# Nanobody substitutions at a helical site on an SRA1/Sec31 domain

A phenylalanine sits among the helices of this site, with methionine, leucine and several charged side chains as neighbours. The target is an SRA1/Sec31 domain-containing protein from Glomeromycetes, possibly one domain of it, and the binder is a 113-residue nanobody. All structures, and all judgements of whether binding gains, loses or holds, come from computation rather than measurement.

Target sequence: MTVETKLTDFRTATITQHWNDPPQKIFIKADDGYDRLDSYQIRLILEKILENCKNNSMVSDKRMVTDSEKRLALLFERLEKEQISESILGRLCKMCEYIKENDFTNALTIHSNLMTTDFENEGKWLLGIKRLLDLCKKKLESK

Starting nanobody: EVQLVESGGGVVQPGGSLRLSCVASRIDFDDDIFAWYRQTPGNQRDWLATIMDDDDIFYADSVKGRFTVSRDNAKNTVYLQMNSLRPEDTALYYCRDFDDFYWGQGTLVTVSS

The two are predicted to dock like this:
């Protein structure tokens, strides 16, 4: 059945498992999108970290946050128009799972992989994500 | 008037090295993100490497370990050090401010015996 991952707050526990580990093919989890974050949820997660950065940025970081917002808008437009490949969506989904766990180091590892393989067509929004992840990691470490 | 000028290309034997330079004028160099590209005849331009304004560097797999990017903010210059050159590295090489629309004329690197 469809994964019901509606407007849930990111503070909700994991969304990875709904039942008692259902059968494999249907639930090699995210192989066909059942438990995988969809484009809407990816957007919500990224918008949340953007909003957190806007609320907590030093004056010196505000230009970078504003720039990141413009770059993420490019990603969101492409997501809405279904112009992002499944390969990239899969990695964005995994990156966002790390973001939900405040694991920005592993999120940045996935980001670096995307930069290596997809910079030519996706570089503009990828740079925006890097700036946000760096700011989030910096903020987390200062606590 | 030209904002980015590539230089340092030439003819080199396989296994050789070259250092390319990209001089920027009238750009806020310290805040800019630069990328190197190359293009072979009949093909689209290939991304090689990006150096961020915080000096983080990303490389395409095809050149990782052989090519090194650096920047000198005092001279408004970005460098591409190319080592262990191969015939397939023969191309016209471009540098670019990532957010600008400008392409320069590039600098030609030929690797042949």
């Amino acid at each position: 059945m469809t994964v019901e991952t509606k407007l849930t707050d990111f503070r909700t526990a994991t969304i990875t498992q709904h039942w008692n580990d259902p059968p494999q093919k249907i639930f090699i989890k995210a192989d066909d999108g059942y438990d995988r974050l969809d484009s809407y949820q990816i957007r919500l997660i990224l918008e949340k970290i953007l909003e957190n950065c806007k609320n907590n940025s030093m004056v010196s970081d505000k230009r970078m946050v504003t720039d990141s917002e413009k770059r993420l808008a490019l990603l969101f437009e492409r997501l809405e128009k279904e112009q992002i490949s499944e390969s990239i969506l899969g990695r964005l989904c995994k990156m966002c799972e790390y973001i939900k766990e405040n694991d920005f180091t592993n999120a940045l590892t996935i980001h670096s992989n995307l930069m290596t393989t997809d910079f030519e067509n996706e570089g503009k929004w990828l740079l925006g994500i890097k700036r946000l992840l760096d700011l989030c990691k910096k903020k987390l470490e200062s606590k | 008037e030209v904002q980015l000028v590539e230089s340092g290309g030439g003819v080199v034997q396989p296994g050789g090295s070259l250092r390319l330079s990209c001089v920027a004028s009238r750009i806020d160099f310290d805040d800019d993100i630069f990328a190197w590209y190359r293009q072979t005849p009949g093909n689209q331009r290939d991304w090689l490497a990006t150096i961020m304004d915080d000096d983080d560097i990303f490389y395409a797999d095809s050149v990782k370990g052989r090519f090194t990017v650096s920047r000198d903010n005092a001279k408004n210059t970005v460098y591409l050090q190319m080592n262990s050159l191969r015939p397939e590295d023969t191309a016209l090489y471009y540098c670019r401010d990532f957010d600008d629309f400008y392409w320069g004329q590039g600098t030609l690197v030929t690797v042949s015996s």

Numbering is sequential along each chain and follows no antibody scheme. Every substitution is in the nanobody, and each step is compared with the parent, the best design up to that point.

## 1. M52S+F58H

Both positions are in CDR2. M52 packs against target L127 and K130, and F58 against target S112, M115 and K130. With M52S+F58H, the predicted affinity falls sharply, and the parent is kept.

The variant has no reliable pose, so its contacts are unknown. Replacing two large nonpolar side chains with more polar ones probably weakens the packing, though their separate effects cannot be distinguished.

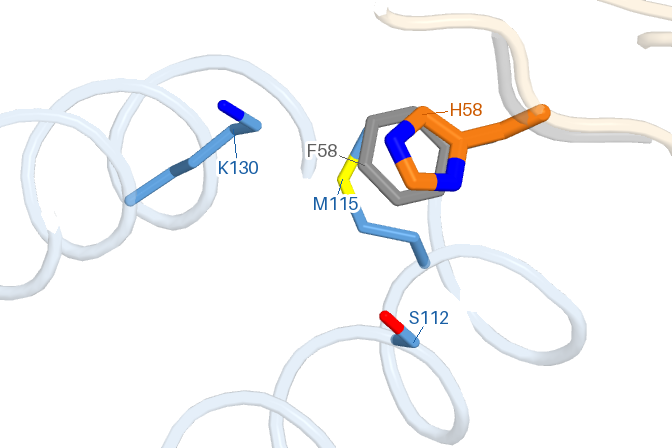
F58H, laid onto the parent's pose beside target S112, M115 and K130, with the old side chain gray, the new one orange and target residues blue. In every panel, a dashed line is a polar contact in that particular model; the text follows the consensus of the predictions, so the two can differ.

## 2. Y59F+D99E

Y59 in CDR2 grazes target T116, and D99 in CDR3 forms a salt bridge with target R71. Scoring Y59F+D99E suggests essentially unchanged binding, so neither substitution is adopted.

F59 makes the same light contact, and E99 keeps the bridge. The tyrosine hydroxyl appears dispensable, and the arginine seems to accept a carboxylate on either length of side chain.

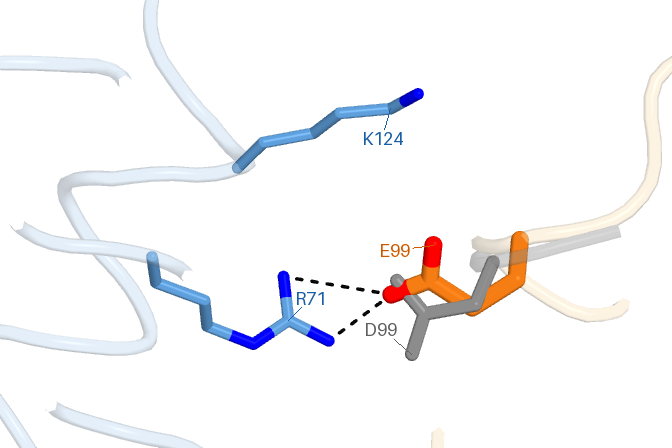
D99E with target R71 and K124.

## 3. M52L+F58Y

This step returns to M52, which lies on target L127 and K130, and F58, which covers target S112, M115 and K130. The pair is predicted to be beneficial for binding, and the variant becomes the parent.

L52 retains both contacts. Y58 keeps S112 and M115 but leaves K130, while the nanobody's framework W47 loses target M115. These contacts do not explain the gain, although both substitutions conserve size and packing character, and leucine is less flexible than methionine.

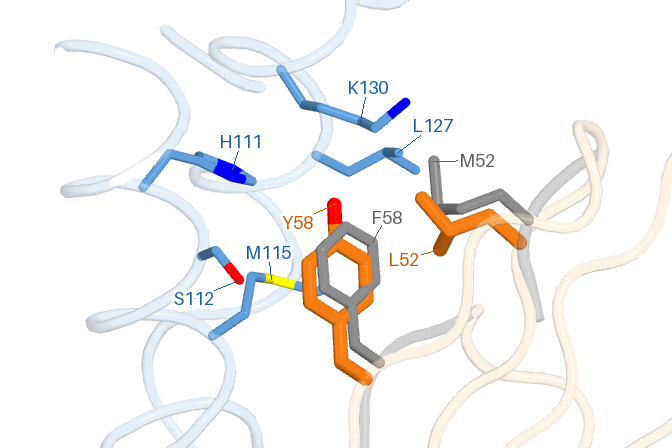
F58Y and M52L with target H111, S112, M115, L127 and K130.

## 4. Y58R+F98L

Y58 rests on target S112 and M115, while F98 in CDR3 spans target F119, G123, K124 and L127. With Y58R+F98L, the computed affinity drops steeply, and the pair is discarded.

No dependable pose emerges. Leucine may be too small to cover the surface under the phenylalanine ring, and arginine brings positive charge to a position near target K130. Either could account for the loss.

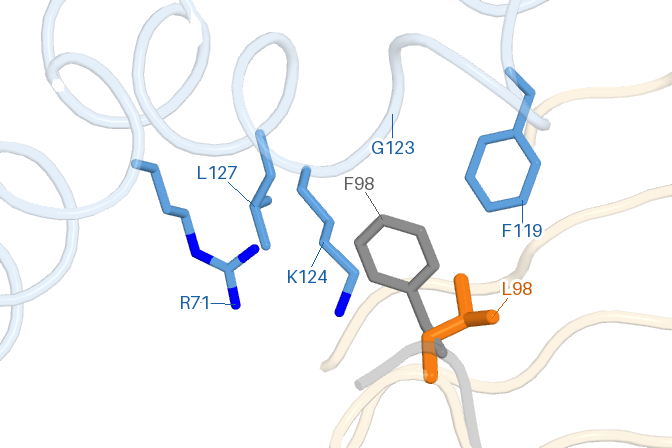
F98L, laid onto the parent's pose, with target R71, F119, G123, K124 and L127.

## 5. Y58L+D99N

The substitutions replace the Y58 ring on target S112 and M115 and the D99 carboxylate paired with target R71. Scoring suggests much poorer binding, and the parent stands.

The nanobody adopts a different pose, with L58 against target L127, K130 and R131, and N99 only brushing target K124. Asparagine resembles aspartate in shape but cannot form a salt bridge. Losing the ring and the charge together plausibly releases the original orientation.

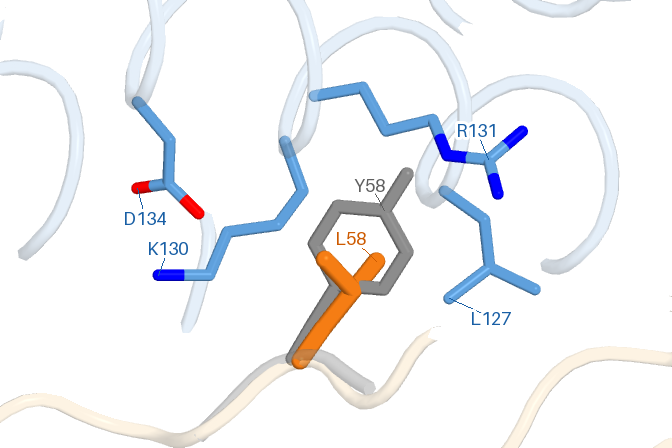
Y58L with target L127, K130, R131 and D134, the parent laid onto the new pose.

## 6. D30R+I33V

In CDR1, D30 has no stable contact with the target, and I33 packs against target L127. Applied to this parent, D30R+I33V is predicted to improve binding, and both substitutions are carried forward.

R30 also makes no lasting contact, and the shorter V33 only skims target L127 and R131. The gain has no evident source at the interface. One possibility is that arginine eases repulsion within a very acidic loop.

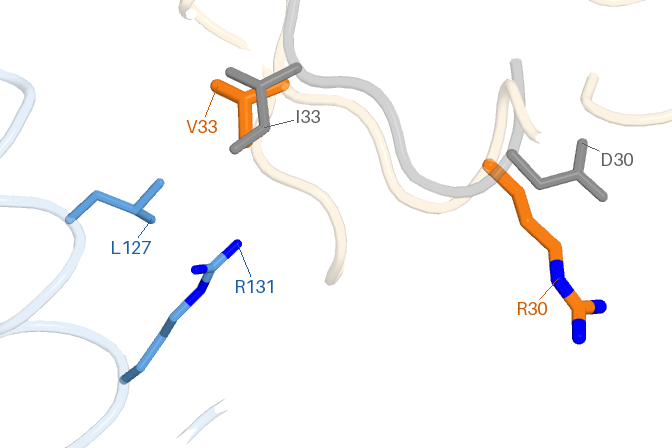
I33V and D30R with target L127 and R131.

## 7. D54W+F98L

D54 in CDR2 forms a salt bridge with target K130, close to the like charge of target D134. F98 lies across target F119, G123, K124 and L127. With D54W+F98L, the predicted affinity falls a long way, and the parent is retained.

The complex cannot be modelled with confidence. Both variants carrying F98L lose a defined pose, which suggests that the ring matters. The evidence is indirect, however, since D54W also trades a salt-bridging group for a bulky indole.

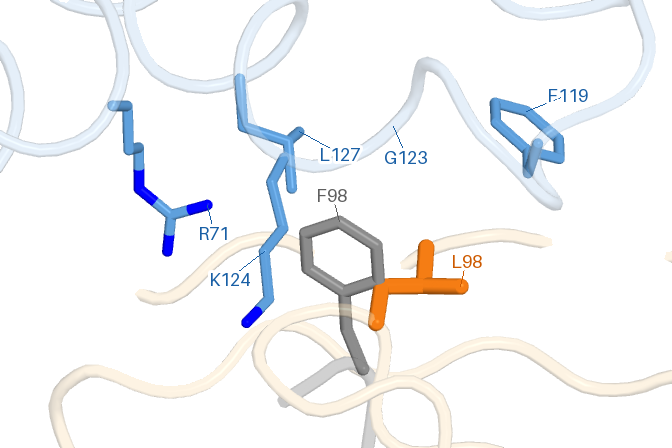
F98L with target R71, F119, G123, K124 and L127.

## 8. D53P+D55G

D53 forms a salt bridge with target R131, whereas D55, in the same CDR2 loop, has no persistent contact. Scoring D53P+D55G suggests better binding, and this variant becomes the parent.

Neither new residue engages the target steadily, so the bridge is lost. In the nanobody framework, Y37 gains packing against target E120, and A35 leaves target F119. Proline and glycine both suit turns and may settle the loop, and removing two aspartates thins a crowded run of negative charge.

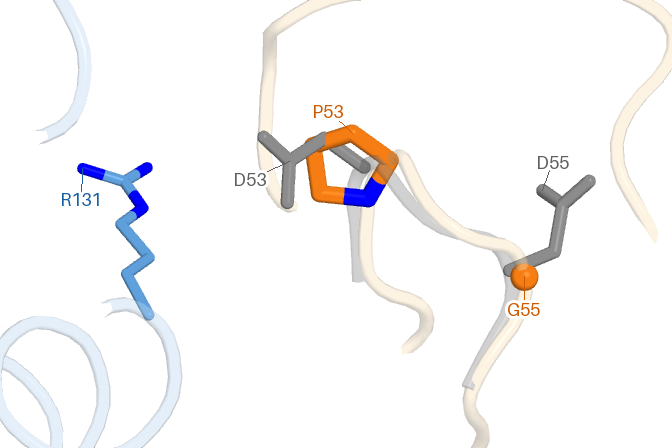
D53P and D55G with target R131.

## 9. D56S+D99T

D56 in CDR2 pairs with target K130 near target D134, and D99 pairs with target R71. The double substitution is predicted to be strongly detrimental and is not kept.

S56 and T99 remain only in marginal contact with their respective partners, and nanobody F101 gains packing against target K124. Hydroxyl groups cannot supply the charge of a carboxylate, so the loss of two salt bridges is the likely cause.

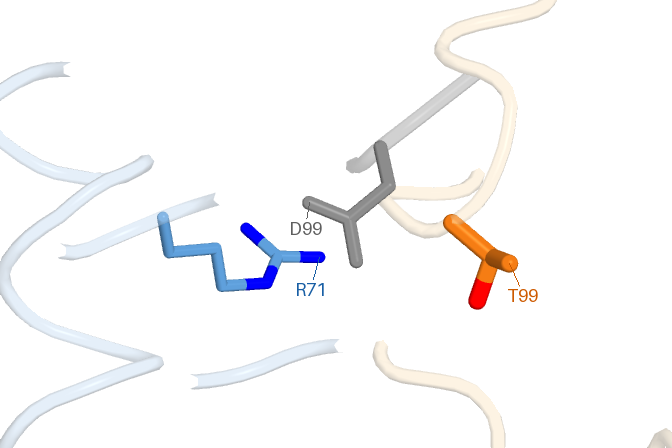
D99T with target R71, the parent laid onto the new pose.

## 10. F34M+I57T+F101D

F34, I57 and F101 lie in CDR1, CDR2 and CDR3 respectively, and none touches the target consistently. With all three substitutions, the modelled affinity rises, and they pass into the parent.

The new residues likewise make no regular contact, leaving the gain unexplained. An indirect effect on loop shape or surface charge is possible, but it cannot be assigned to any one substitution.

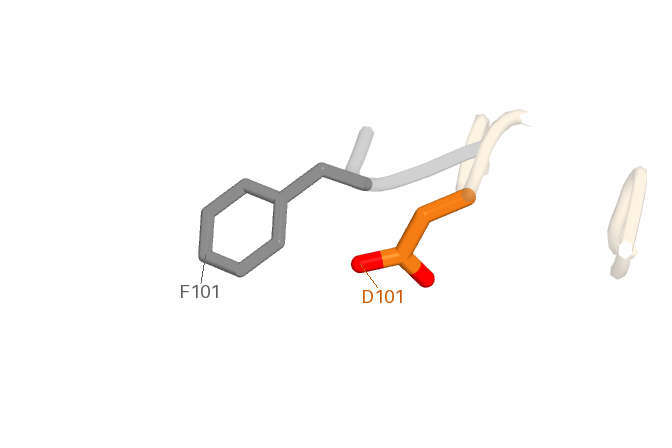
F101D, with no target residue close enough to be drawn.

## 11. L52Y+Y58A

L52 packs against target L127 and K130, and Y58 against target S112 and M115. Scoring L52Y+Y58A suggests poorer binding, so the parent is unchanged.

Y52 hydrogen-bonds to the backbone of target L127 and packs against L127 and R131, while A58 contacts target K130. Nanobody D54 switches its bridge from target K130 to R131. In the framework, W47 exchanges target T116 for M115, and Y37 loses its packing on target E120. The new contacts may only partly compensate for the missing ring at position 58.

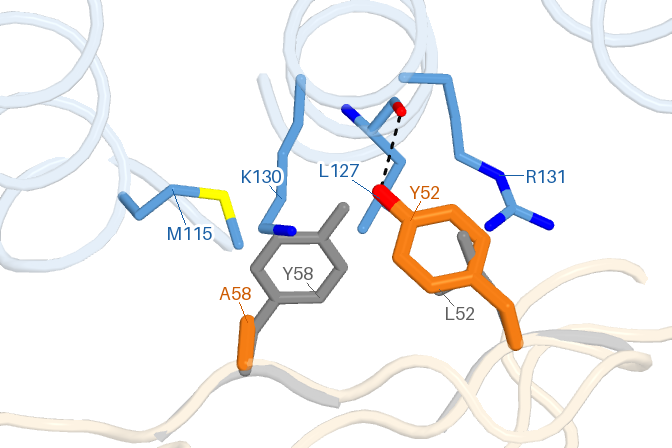
L52Y and Y58A with target M115, L127, K130 and R131, the parent laid onto the new pose.

## 12. T50F+Y59Q

T50 in CDR2 sits against target F119, and Y59 lightly touches target T116. Applied to this parent, T50F+Y59Q is predicted to be highly detrimental, and it is set aside.

F50 and Q59 keep the same partners, but the surroundings shift. Nanobody F98 leaves target K124 and L127 for E120, Y37 loses its packing on E120, and D31 gains a backbone hydrogen bond to target R131. The larger side chain at position 50 probably crowds F119 and displaces its neighbours, although Q59 may contribute.

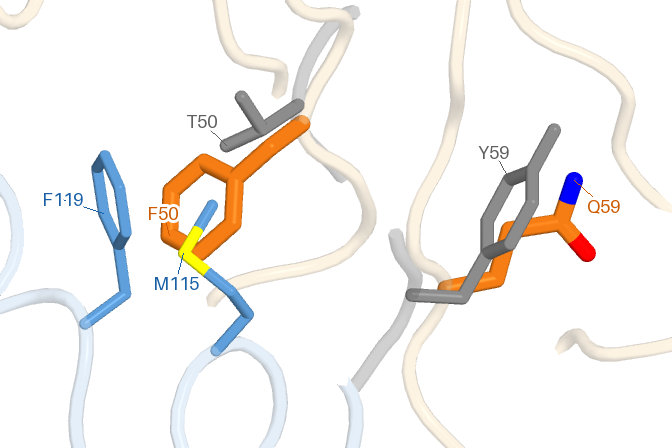
T50F and Y59Q with target M115 and F119.

## 13. L52Q+Y58H

The parent's L52 covers target L127 and K130, and its Y58 covers target S112 and M115. With L52Q+Y58H, the predicted affinity declines sharply, and the parent stays.

Q52 keeps L127 and hydrogen-bonds to target R131, while H58 retains only M115. Nanobody W47 loses target T116, and D54 moves away from target K130 and D134, breaking its salt bridge. As in step 1, polar replacements at these two positions appear to fit the site poorly, even with an added hydrogen bond.

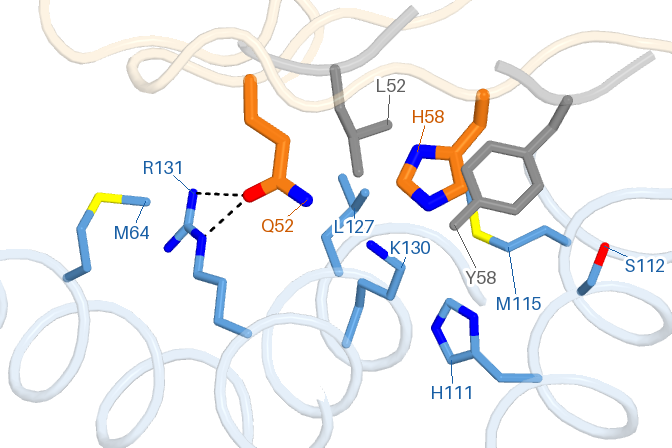
Y58H and L52Q with target M64, H111, S112, M115, L127, K130 and R131.

## 14. R96K+D99K

Two CDR3 salt bridges are involved, from R96 to target E120 and from D99 to target R71. Scoring R96K+D99K suggests far weaker binding, and neither substitution is retained.

Neither lysine holds a contact. Nanobody F98 loses target G123 and K124, while D101 gains a bridge to K124. K99 is probably repelled by R71, and K96, though still positive, may lack the reach and hydrogen-bonding geometry of arginine.

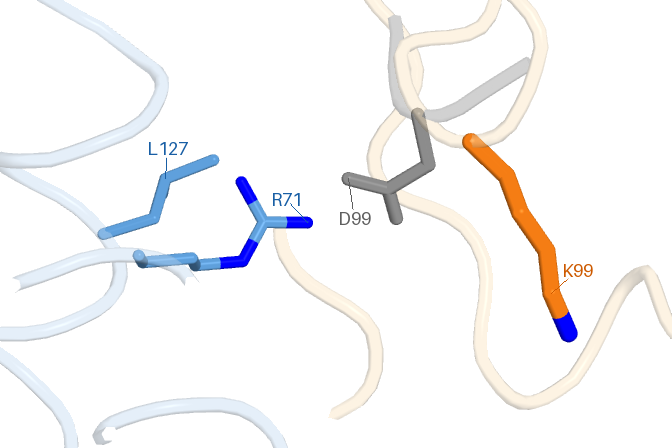
D99K with target R71 and L127.

## 15. Y59F+R96V

Y59 lies at the edge of target T116, and R96 pairs with target E120. This combination is predicted to be very unfavorable for binding and is dropped.

F59 still grazes T116, but V96 has no stable partner, and nanobody Y37 loses both its hydrogen bond and its packing with E120. Because Y59F is tolerated in step 2, on an earlier parent, R96V is the likelier cause. The arginine may also help hold the glutamate against Y37.

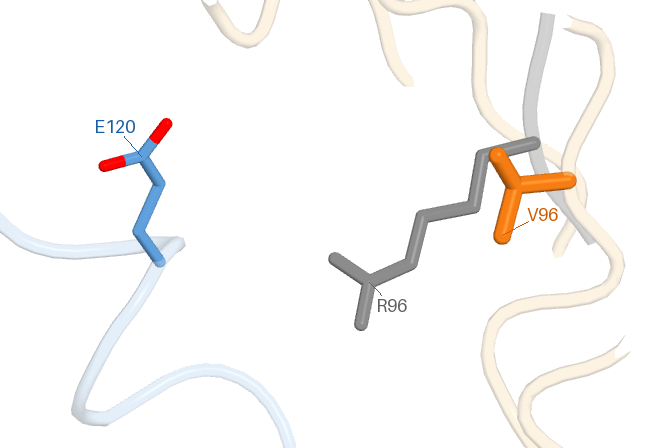
R96V with target E120.

## 16. F29V+D32E

Neither F29 nor D32, both in CDR1, makes sustained contact with the target. With F29V+D32E, the computed affinity rises, and both substitutions are kept.

V29 and E32 also have no steady partners, but nanobody D56 gains packing against target K130. A small adjustment of the loops could be responsible, though the contacts do not establish a mechanism.

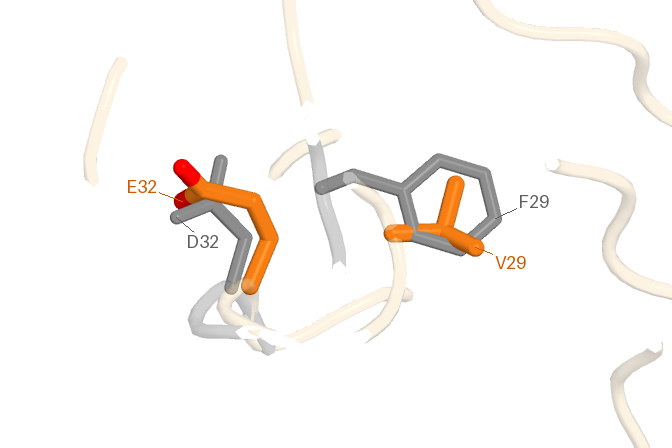
F29V and D32E, with the parent laid onto the new pose and no target residue close enough to be drawn.

## Best design and site requirements

The best design is that of step 16, which combines F29V+D30R+D32E+I33V+F34M+M52L+D53P+D55G+I57T+F58Y+F101D. It is predicted to bind far better than the starting nanobody, and its interface is modelled with confidence.

Final sequence: EVQLVESGGGVVQPGGSLRLSCVASRIDVRDEVMAWYRQTPGNQRDWLATILPDGDTYYADSVKGRFTVSRDNAKNTVYLQMNSLRPEDTALYYCRDFDDDYWGQGTLVTVSS

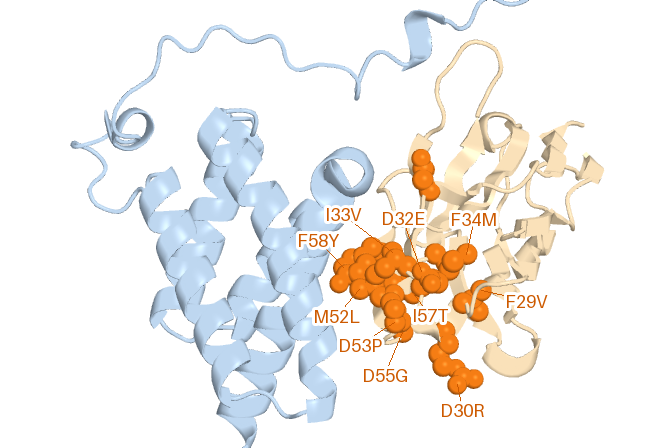
The whole final complex, with the target pale blue, the nanobody pale orange and side chains that differ from the start as orange spheres.

The predictions favor a nonpolar centre over target M115, F119 and L127. On the nanobody, this means a phenylalanine at 98, tyrosine or phenylalanine at 58, leucine or methionine at 52, and a compact residue such as threonine at 50. W47 adds packing on target T116 and F119, and V33 on target L127.

Around this centre, they favor complementary charges: aspartate or glutamate at 99 for target R71, aspartates at 54 and 56 for target K130, and R96 with Y37 for target E120. The bridge from position 53 to target R131 appears expendable. Most retained substitutions lie at loop positions without steady target contact, and their individual contributions remain unresolved.

The predictions argue against shrinking the rings at 58 or 98, making 52 and 58 more polar, adding bulk at 50, replacing R96, and neutralizing or reversing the acids that face target R71 and K130. Each of these is inferred from paired substitutions.